# Side-chain swaps in a minibinder against bacterial ribose 5-phosphate isomerase B

The target is bacterial ribose 5-phosphate isomerase B/allose 6-phosphate isomerase.

Target sequence: MKKIAFGCDHVGFILKEEILTHLAQRGIEVLDKGTWSGERTDYPRYASAVAQAVVAGEADGGILICGTGVGISITANKFAGIRAVVCSEPYSAQLSRQHNDTNVLAFGSRVVGLELAKMIVDAWLDAKFEGGRHLARVEAIKAIEMRDD

Starting minibinder: QYPYFPASTRQALALALYAILAEGQRRKSGPGALTRRERREALELIAVLDAQDRRDYRRRHGHQ

A model of the two together, with the target as the first chain:
């Protein structure tokens, strides 16, 4: 991945600057979708902004941070084409890419410290979708999303 | 030119615009579908809301 959309609420904001610095040090272009201060805000906006950027092809993937990562990930998953995952350790982050072709990574600033967060991000960024037998399952997820009445 | 929106209004508008965009993405035609112009206009308003957030942040904390 070469371009990442980033979003967080005010709770995730405490990690924002350090995560953005880490991505820049990896040569990754960041689309900063907010939030832009520590003032109280609501994560669905930032999840939606990141999801929209990924679906539109403006970014290759997204990173979302809130208190636990859970609510911000749930919101992103409401957008067709998004496969968001909450990870609190690097093993599930790696396998989410390899097996599930996840395109949005989420985690919680109240759950992981900065150094673990960097490990999670790196494991996710370094992994690649393996295709093969996993592709049919990913296509089934897409079929559920694109269903019309 | 859009007016300044209070912070709570910016949140409500952004969420409504993203809901419209998400529904328009699911639908290619018929009710709830968006033209390219409508999609562009929604994204332009979102960009204005984001810029007003950044302006409020700079006014409170200064830009470094």
């Amino acid at each position: 991945m070469k371009k990442i959309a980033f979003g967080c609420d005010h709770v995730g904001f405490i990690l924002k600057e350090e995560i953005l610095t880490h991505l820049a040090q990896r040569g990754i272009e960041v689309l900063d979708k907010g939030t832009w201060s520590g003032e109280r805000t609501d994560y669905p906006r930032y999840a939606s902004a990141v999801a929209q950027a990924v679906v539109a092809g403006e970014a290759d993937g997204g990173i979302l941070i809130c208190g636990t990562g859970v609510g911000i990930s749930i919101t992103a998953n409401k957008f067709a084409g998004i496969r968001a995952v909450v990870c609190s350790e690097p093993y599930s982050a790696q396998l989410s890419r390899q097996h599930n072709d996840t395109n949005v990574l989420a985690f919680g600033s109240r759950v992981v410290g900065l150094e673990l967060a960097k490990m999670i991000v790196d494991a996710w960024l370094d992994a690649k979708f393996e295709g093969g037998r996993h592709l049919a399952r990913v296509e089934a997820i897409k079929a559920i999303e694109m269903r019309d009445d | 030119q859009y007016p300044y929106f209070p912070a709570s209004t910016r949140q409500a508008l952004a969420l409504a615009l993203y809901a419209i965009l998400a529904e328009g993405q699911r639908r290619k035609s018929g009710p709830g579908a968006l033209t390219r112009r409508e999609r562009r206009e929604a994204l332009e308003l979102i960009a204005v809301l984001d810029a007003q957030d950044r302006r409020d942040y700079r006014r409170r904390h200064g830009h470094q």

All structures and effects on binding described here are computed by a structure prediction model, and none is measured.

## 1. Round one: p.Arg60Gln

Swapping the binder's Arg60 for glutamine leaves predicted binding essentially unchanged. In helix 2, the arginine forms a salt bridge with Glu39 in a target loop, whereas the neutral glutamine only grazes that residue. The charge pair therefore appears to contribute little, as is common for salt bridges exposed to water. The starting design remains the parent, the best design so far and the basis for the next swap.

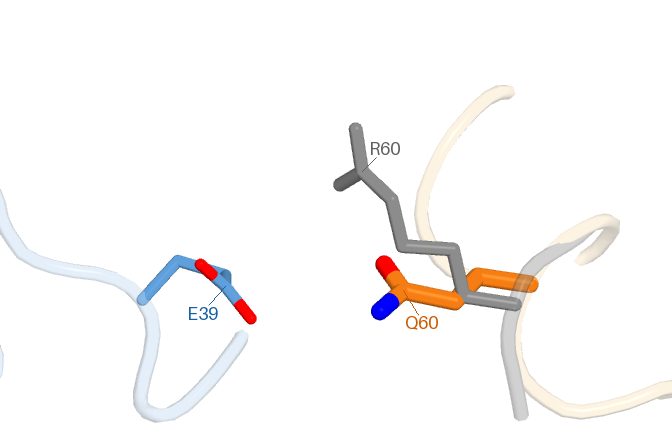
The p.Arg60Gln swap near target Glu39, with the old side chain in gray, the new one in orange and target residues in blue. These views use one predicted model apiece and draw its polar contacts as dashes; the text follows the consensus of the predictions, so the two can differ.

## 2. Round two: p.Arg10Phe and p.Leu43Asn

Together, p.Arg10Phe and p.Leu43Asn are predicted to impair binding severely. In the parent, Arg10 of helix 1 lies at the fringe of target Arg45, and Leu43 of helix 2 brushes target Gln52. The variant cannot be placed reliably on the target. One swap trades a charge for an aromatic ring and the other makes a hydrophobic position polar, but this round cannot separate their effects. Neither is kept.

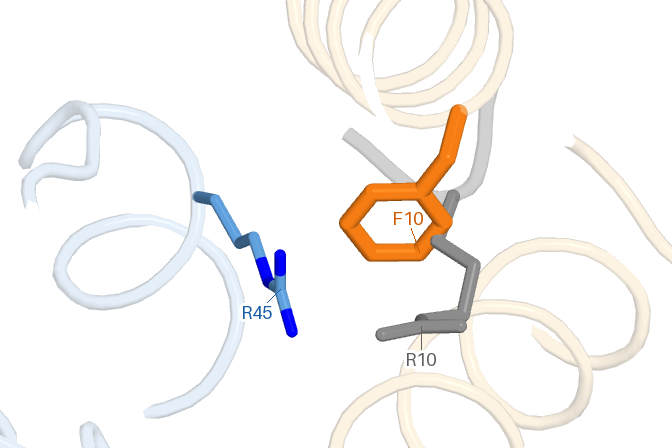
The p.Arg10Phe swap, shown with target Arg45.

## 3. Round three: p.Leu49Glu

With p.Leu49Glu in helix 2, computed binding goes down sharply. The leucine makes only marginal contact with target Arg45. Although a glutamate could in principle pair with that arginine, the model finds no dependable bound arrangement. The lost contact is too slight to explain this, and a charge here may instead disturb hydrophobic packing within the binder. Leu49 stays.

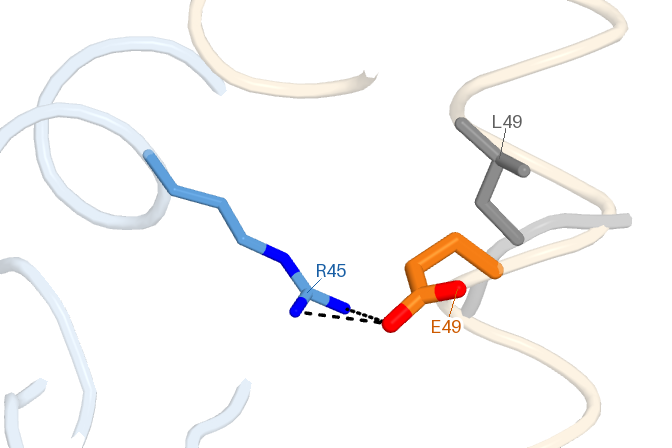
The p.Leu49Glu swap, shown with target Arg45.

## 4. Round four: p.Gln25Pro

The modelled interaction gets weaker with p.Gln25Pro. Late in helix 1, the parent's glutamine rests against target Val55 and hydrogen-bonds to the backbone of target Ala80. The position of the proline variant on the target is uncertain. Proline cannot supply that side-chain hydrogen bond, and it lacks the backbone amide hydrogen that a helix needs, so it may distort this end of the helix. The parent is retained.

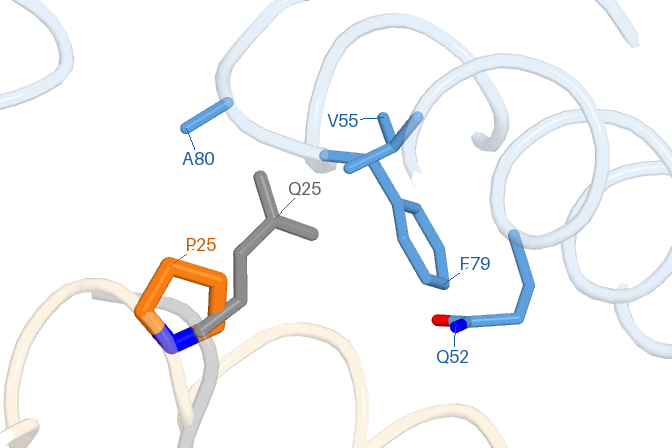
The p.Gln25Pro variant laid onto the parent's pose, with target Gln52, Val55, Phe79 and Ala80.

## 5. Round five: p.Leu43Ala

The swap p.Leu43Ala is computed to be strongly unfavorable. It shortens a binder side chain that only brushes target Gln52, yet leaves no trustworthy model of the complex. Alanine suits helices well, so the likelier cause is the loss of hydrophobic bulk, perhaps needed to hold the binder's helices together. The asparagine in round two may have suffered similarly. Leucine is kept.

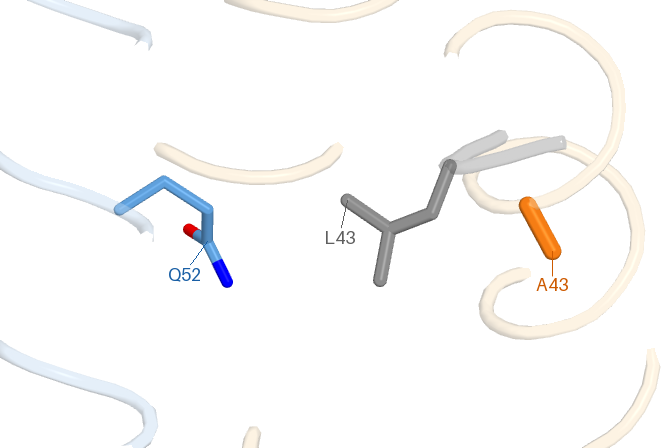
The p.Leu43Ala variant laid onto the parent's pose, with target Gln52.

## 6. Round six: p.Ala14Val

By the score, p.Ala14Val is about level with the parent. Alanine and valine at this helix 1 position both lie against target Arg45, while elsewhere the binder's Asp50 loses its contact with target Trp36. There seems to be room for a slightly larger nonpolar group, though it brings no net gain. The swap is not carried forward.

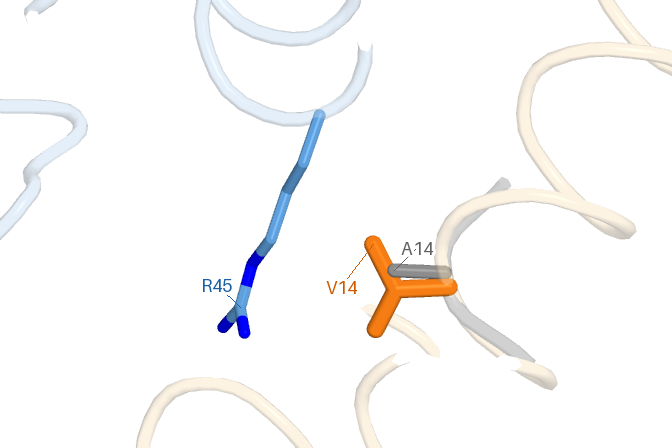
The p.Ala14Val swap, shown with target Arg45.

## 7. Round seven: p.Arg54Pro

Computed binding falls steeply with p.Arg54Pro. The binder's arginine lies against the indole ring of target Trp36, a suitable partner for a long, positively charged side chain. With proline, no convincing complex emerges. The swap removes that reach and probably also kinks helix 2 among the residues that face the tryptophan. The parent stands.

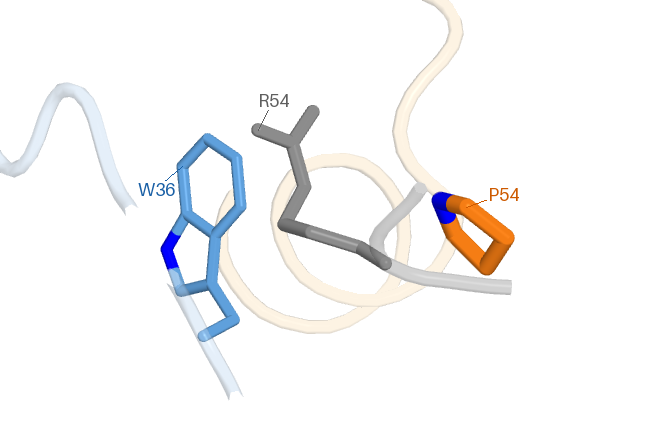
The p.Arg54Pro swap, shown with target Trp36.

## 8. Round eight: p.Leu15Arg

The variant carrying p.Leu15Arg is far inferior by the score. Leu15 in helix 1 nestles against target Pro44 and Arg45, whose ring and aliphatic stem offer nonpolar surface. The arginine variant has no well-defined placement. A plausible reason is that it forces a long, charged group into a close-fitting site beside another positive charge. Leu15 is retained.

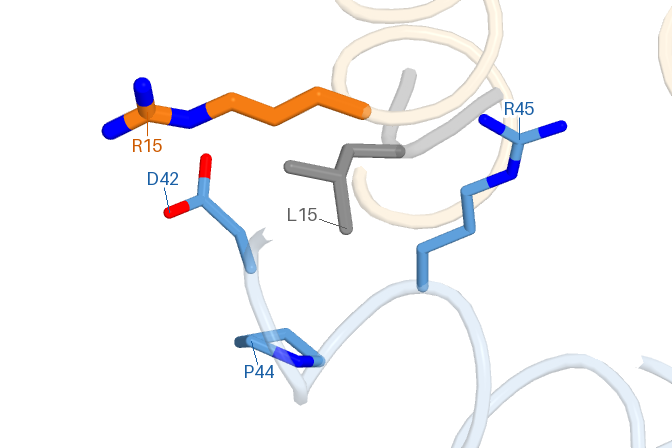
The p.Leu15Arg swap, shown with target Asp42, Pro44 and Arg45.

## 9. Round nine: p.Leu21Ser

A much weaker interaction is modelled for p.Leu21Ser. The leucine, in helix 1, makes just a glancing contact with target Gln52, but without it the model cannot settle on a binding mode. Serine is small, polar and less favorable in helices, so the damage may lie in the binder's own fold. The swap is discarded.

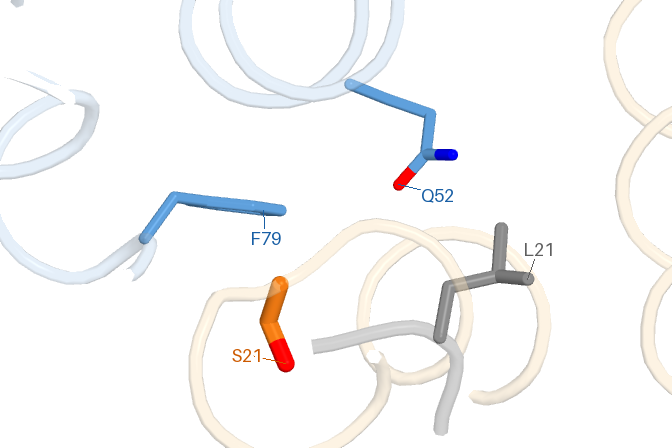
The p.Leu21Ser variant laid onto the parent's pose, with target Gln52 and Phe79.

## 10. Round ten: p.Arg54Lys

The swap p.Arg54Lys is predicted to improve binding. Lysine lies against target Trp36 just as arginine does and, unlike proline, preserves a positive charge, a long aliphatic stem and a regular helical backbone. Its slimmer tip may fit the ring better, although the contacts show no difference that explains the gain. The Lys54 design becomes the parent.

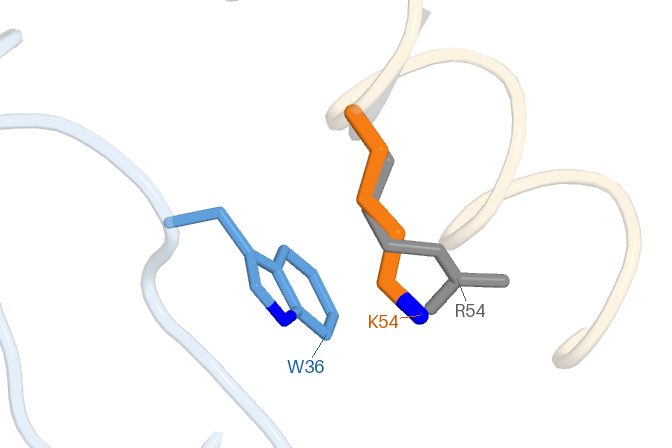
The p.Arg54Lys swap, shown with target Trp36.

## 11. Round eleven: p.Asp50Ser

On the new parent, p.Asp50Ser is computed to be highly unfavorable. Asp50 in helix 2 both touches target Trp36 and forms a salt bridge with target Arg45. Serine is shorter and uncharged, and the resulting complex is too uncertain to interpret. The loss suggests that this charge pair matters much more than the one with target Glu39 in round one. Aspartate stays.

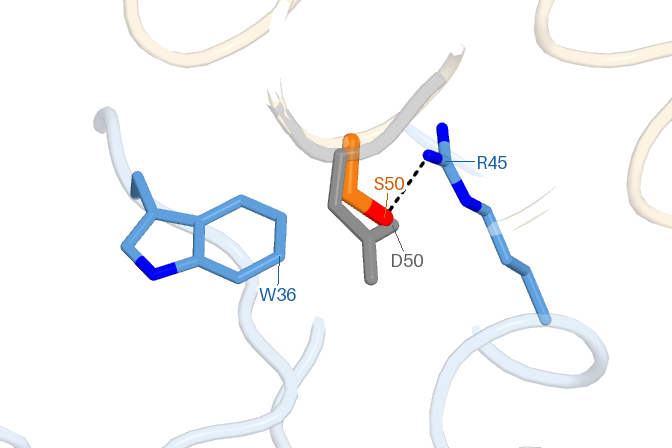
The p.Asp50Ser swap, shown with target Trp36 and Arg45.

## 12. Round twelve: p.Gln25Tyr

Introducing p.Gln25Tyr makes the modelled interaction much weaker. In the current parent, the binder's Gln25 rests against target Val55, whereas the tyrosine variant is not placed with any certainty. An aromatic ring could in principle cover a valine well, so the contacts offer no clear explanation for the result in this background. The parent is unchanged.

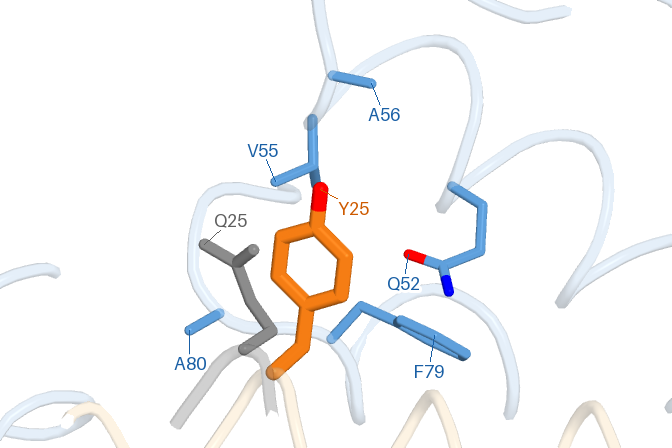
The p.Gln25Tyr swap, shown with target Gln52, Val55, Ala56, Phe79 and Ala80.

## 13. Round thirteen: p.Ala42Ile

Computed binding goes up with p.Ala42Ile. Neither alanine nor isoleucine at this helix 2 position keeps a persistent contact with the target, but the binder's Gln25 gains a hydrogen bond to the backbone of target Val55. The effect is presumably indirect, with the larger hydrophobic side chain perhaps adjusting how the binder's helices sit together. Ile42 joins Lys54 in the new parent.

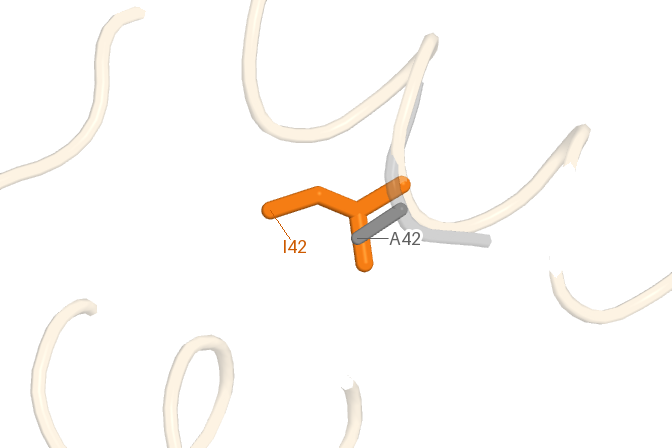
The p.Ala42Ile swap, with no target residue close enough to be drawn.

## 14. Round fourteen: p.Pro6Ser and p.Gln25Tyr

The combination of p.Pro6Ser and p.Gln25Tyr is superior to the parent by the score. Binder position 6, in a loop, has no lasting target contact as either proline or serine. At position 25, the glutamine's hydrogen bond to the backbone of target Val55 is lost. The tyrosine still lies against Val55, and it also contacts and hydrogen-bonds to target Gln52. Nearby, the binder's Tyr18 reaches target Phe79, and its Arg26 gains a hydrogen bond to the backbone of target Lys78 and a backbone-to-backbone one with target Arg147.

Tyrosine offers both a broad face and a polar group, which seems to suit this mixed surface. Yet the same swap sharply lowers predicted binding in round twelve, so its effect appears to depend on Ile42, Ser6 or both. Neither of this round's swaps can be credited alone, and both pass into the parent.

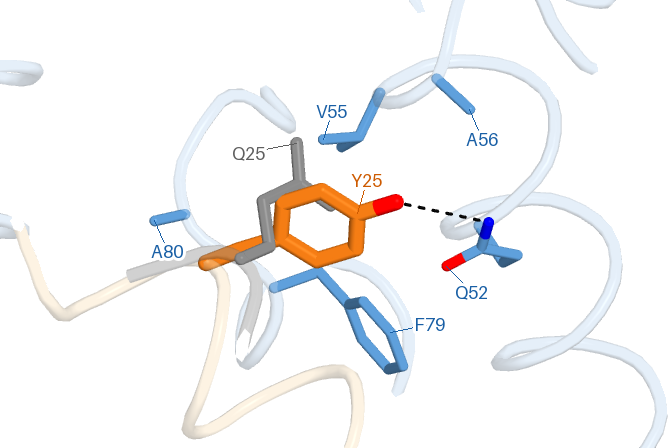
The p.Gln25Tyr swap of this round, shown with target Gln52, Val55, Ala56, Phe79 and Ala80.

## 15. Round fifteen: p.Arg10Lys

Predicted binding drops markedly with p.Arg10Lys. Both side chains only skim target Arg45, and the losses appear at the far end of helix 1. There the binder's Arg26 gives up its backbone-to-backbone hydrogen bond with target Arg147, and its Lys28 leaves target Met146. The local contacts do not explain this, though a small shift of the helix might. Keeping the charge is evidently not enough, and Arg10 is retained.

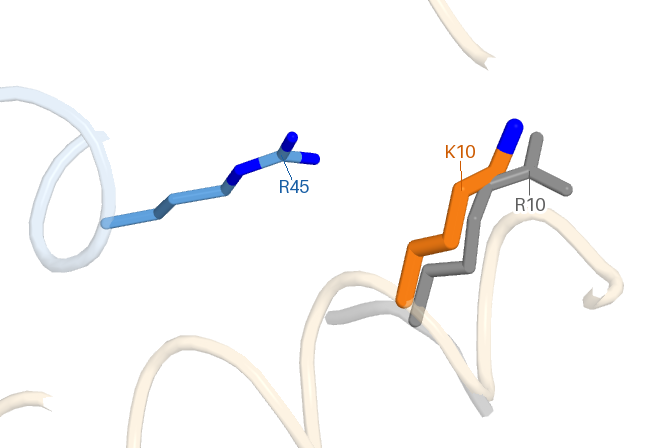
The p.Arg10Lys swap, shown with target Arg45.

## 16. Round sixteen: p.Ala22Val

The swap p.Ala22Val is predicted to impair binding greatly. Ala22 in helix 1 sits against target Phe79, and with valine there is no reliable docked structure. The branched side chain probably crowds the ring and prevents the helix from approaching closely, in contrast to the tolerance seen at binder position 14. The parent keeps its alanine.

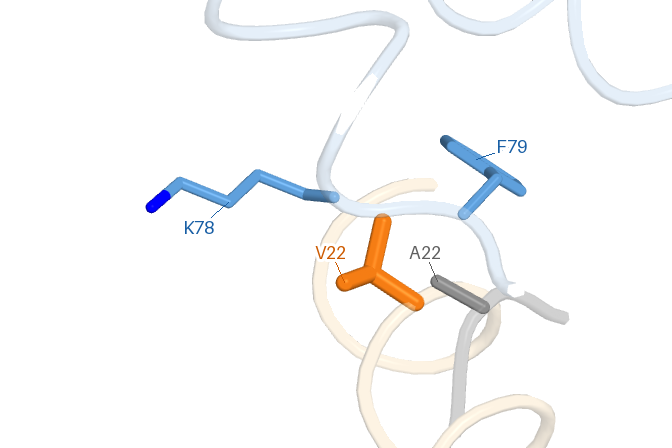
The p.Ala22Val swap, shown with target Lys78 and Phe79.

## 17. The resulting design and the target's preferences

The best design is that of round fourteen, carrying p.Pro6Ser, p.Gln25Tyr, p.Ala42Ile and p.Arg54Lys. It is far superior to the starting design by the score, and its interface is predicted with confidence.

Final minibinder: QYPYFSASTRQALALALYAILAEGYRRKSGPGALTRRERREILELIAVLDAQDKRDYRRRHGHQ

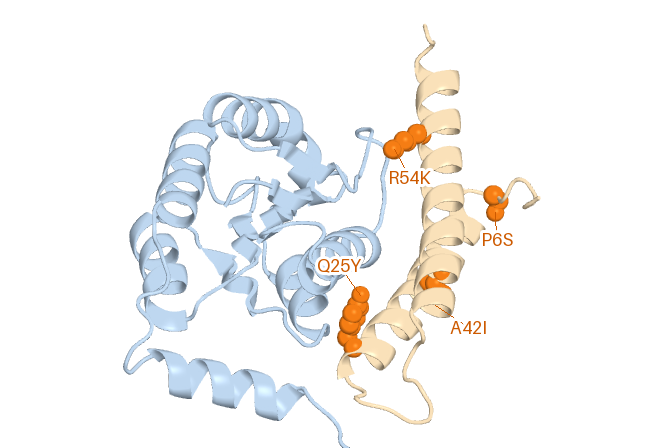
The whole final complex, with the target in pale blue, the binder in pale orange and the side chains that differ from the start as orange spheres.

The predictions favor a binder that surrounds target Arg45 with acidic and nonpolar groups. Binder Asp50 and Asp53 form salt bridges with it, Gln11, Ala14 and Leu15 lie against it, and Gln11 also hydrogen-bonds to target Thr41. The neighboring target Trp36 is covered by both aspartates, Tyr57 and a long basic side chain at position 54, where lysine is preferred to arginine. The binder's charge at position 60 appears dispensable.

Along helix 1, the modelled interface pairs Tyr18 with target Ser48, Ala49, Gln52 and Phe79, and favors a small residue at position 22 against that phenylalanine. Tyr25 suits target Gln52 and Val55, but is favored only in the design that also has Ser6 and Ile42. The binder's Glu23, Arg27 and Lys28 form salt bridges with target Arg147, Asp149 and Asp148, respectively, although Arg27 also lies near the like charge of Arg147. These pairs, and the backbone hydrogen bonds involving binder Arg26, are not tested directly.

The predictions also favor keeping Arg10, the leucines at 21, 43 and 49, and isoleucine at 42, despite their modest or absent contact with the target. They argue against shrinking or charging those leucines, and against proline within the binder's helices, a positive charge at position 15, added bulk at position 22 and loss of the acid at position 50.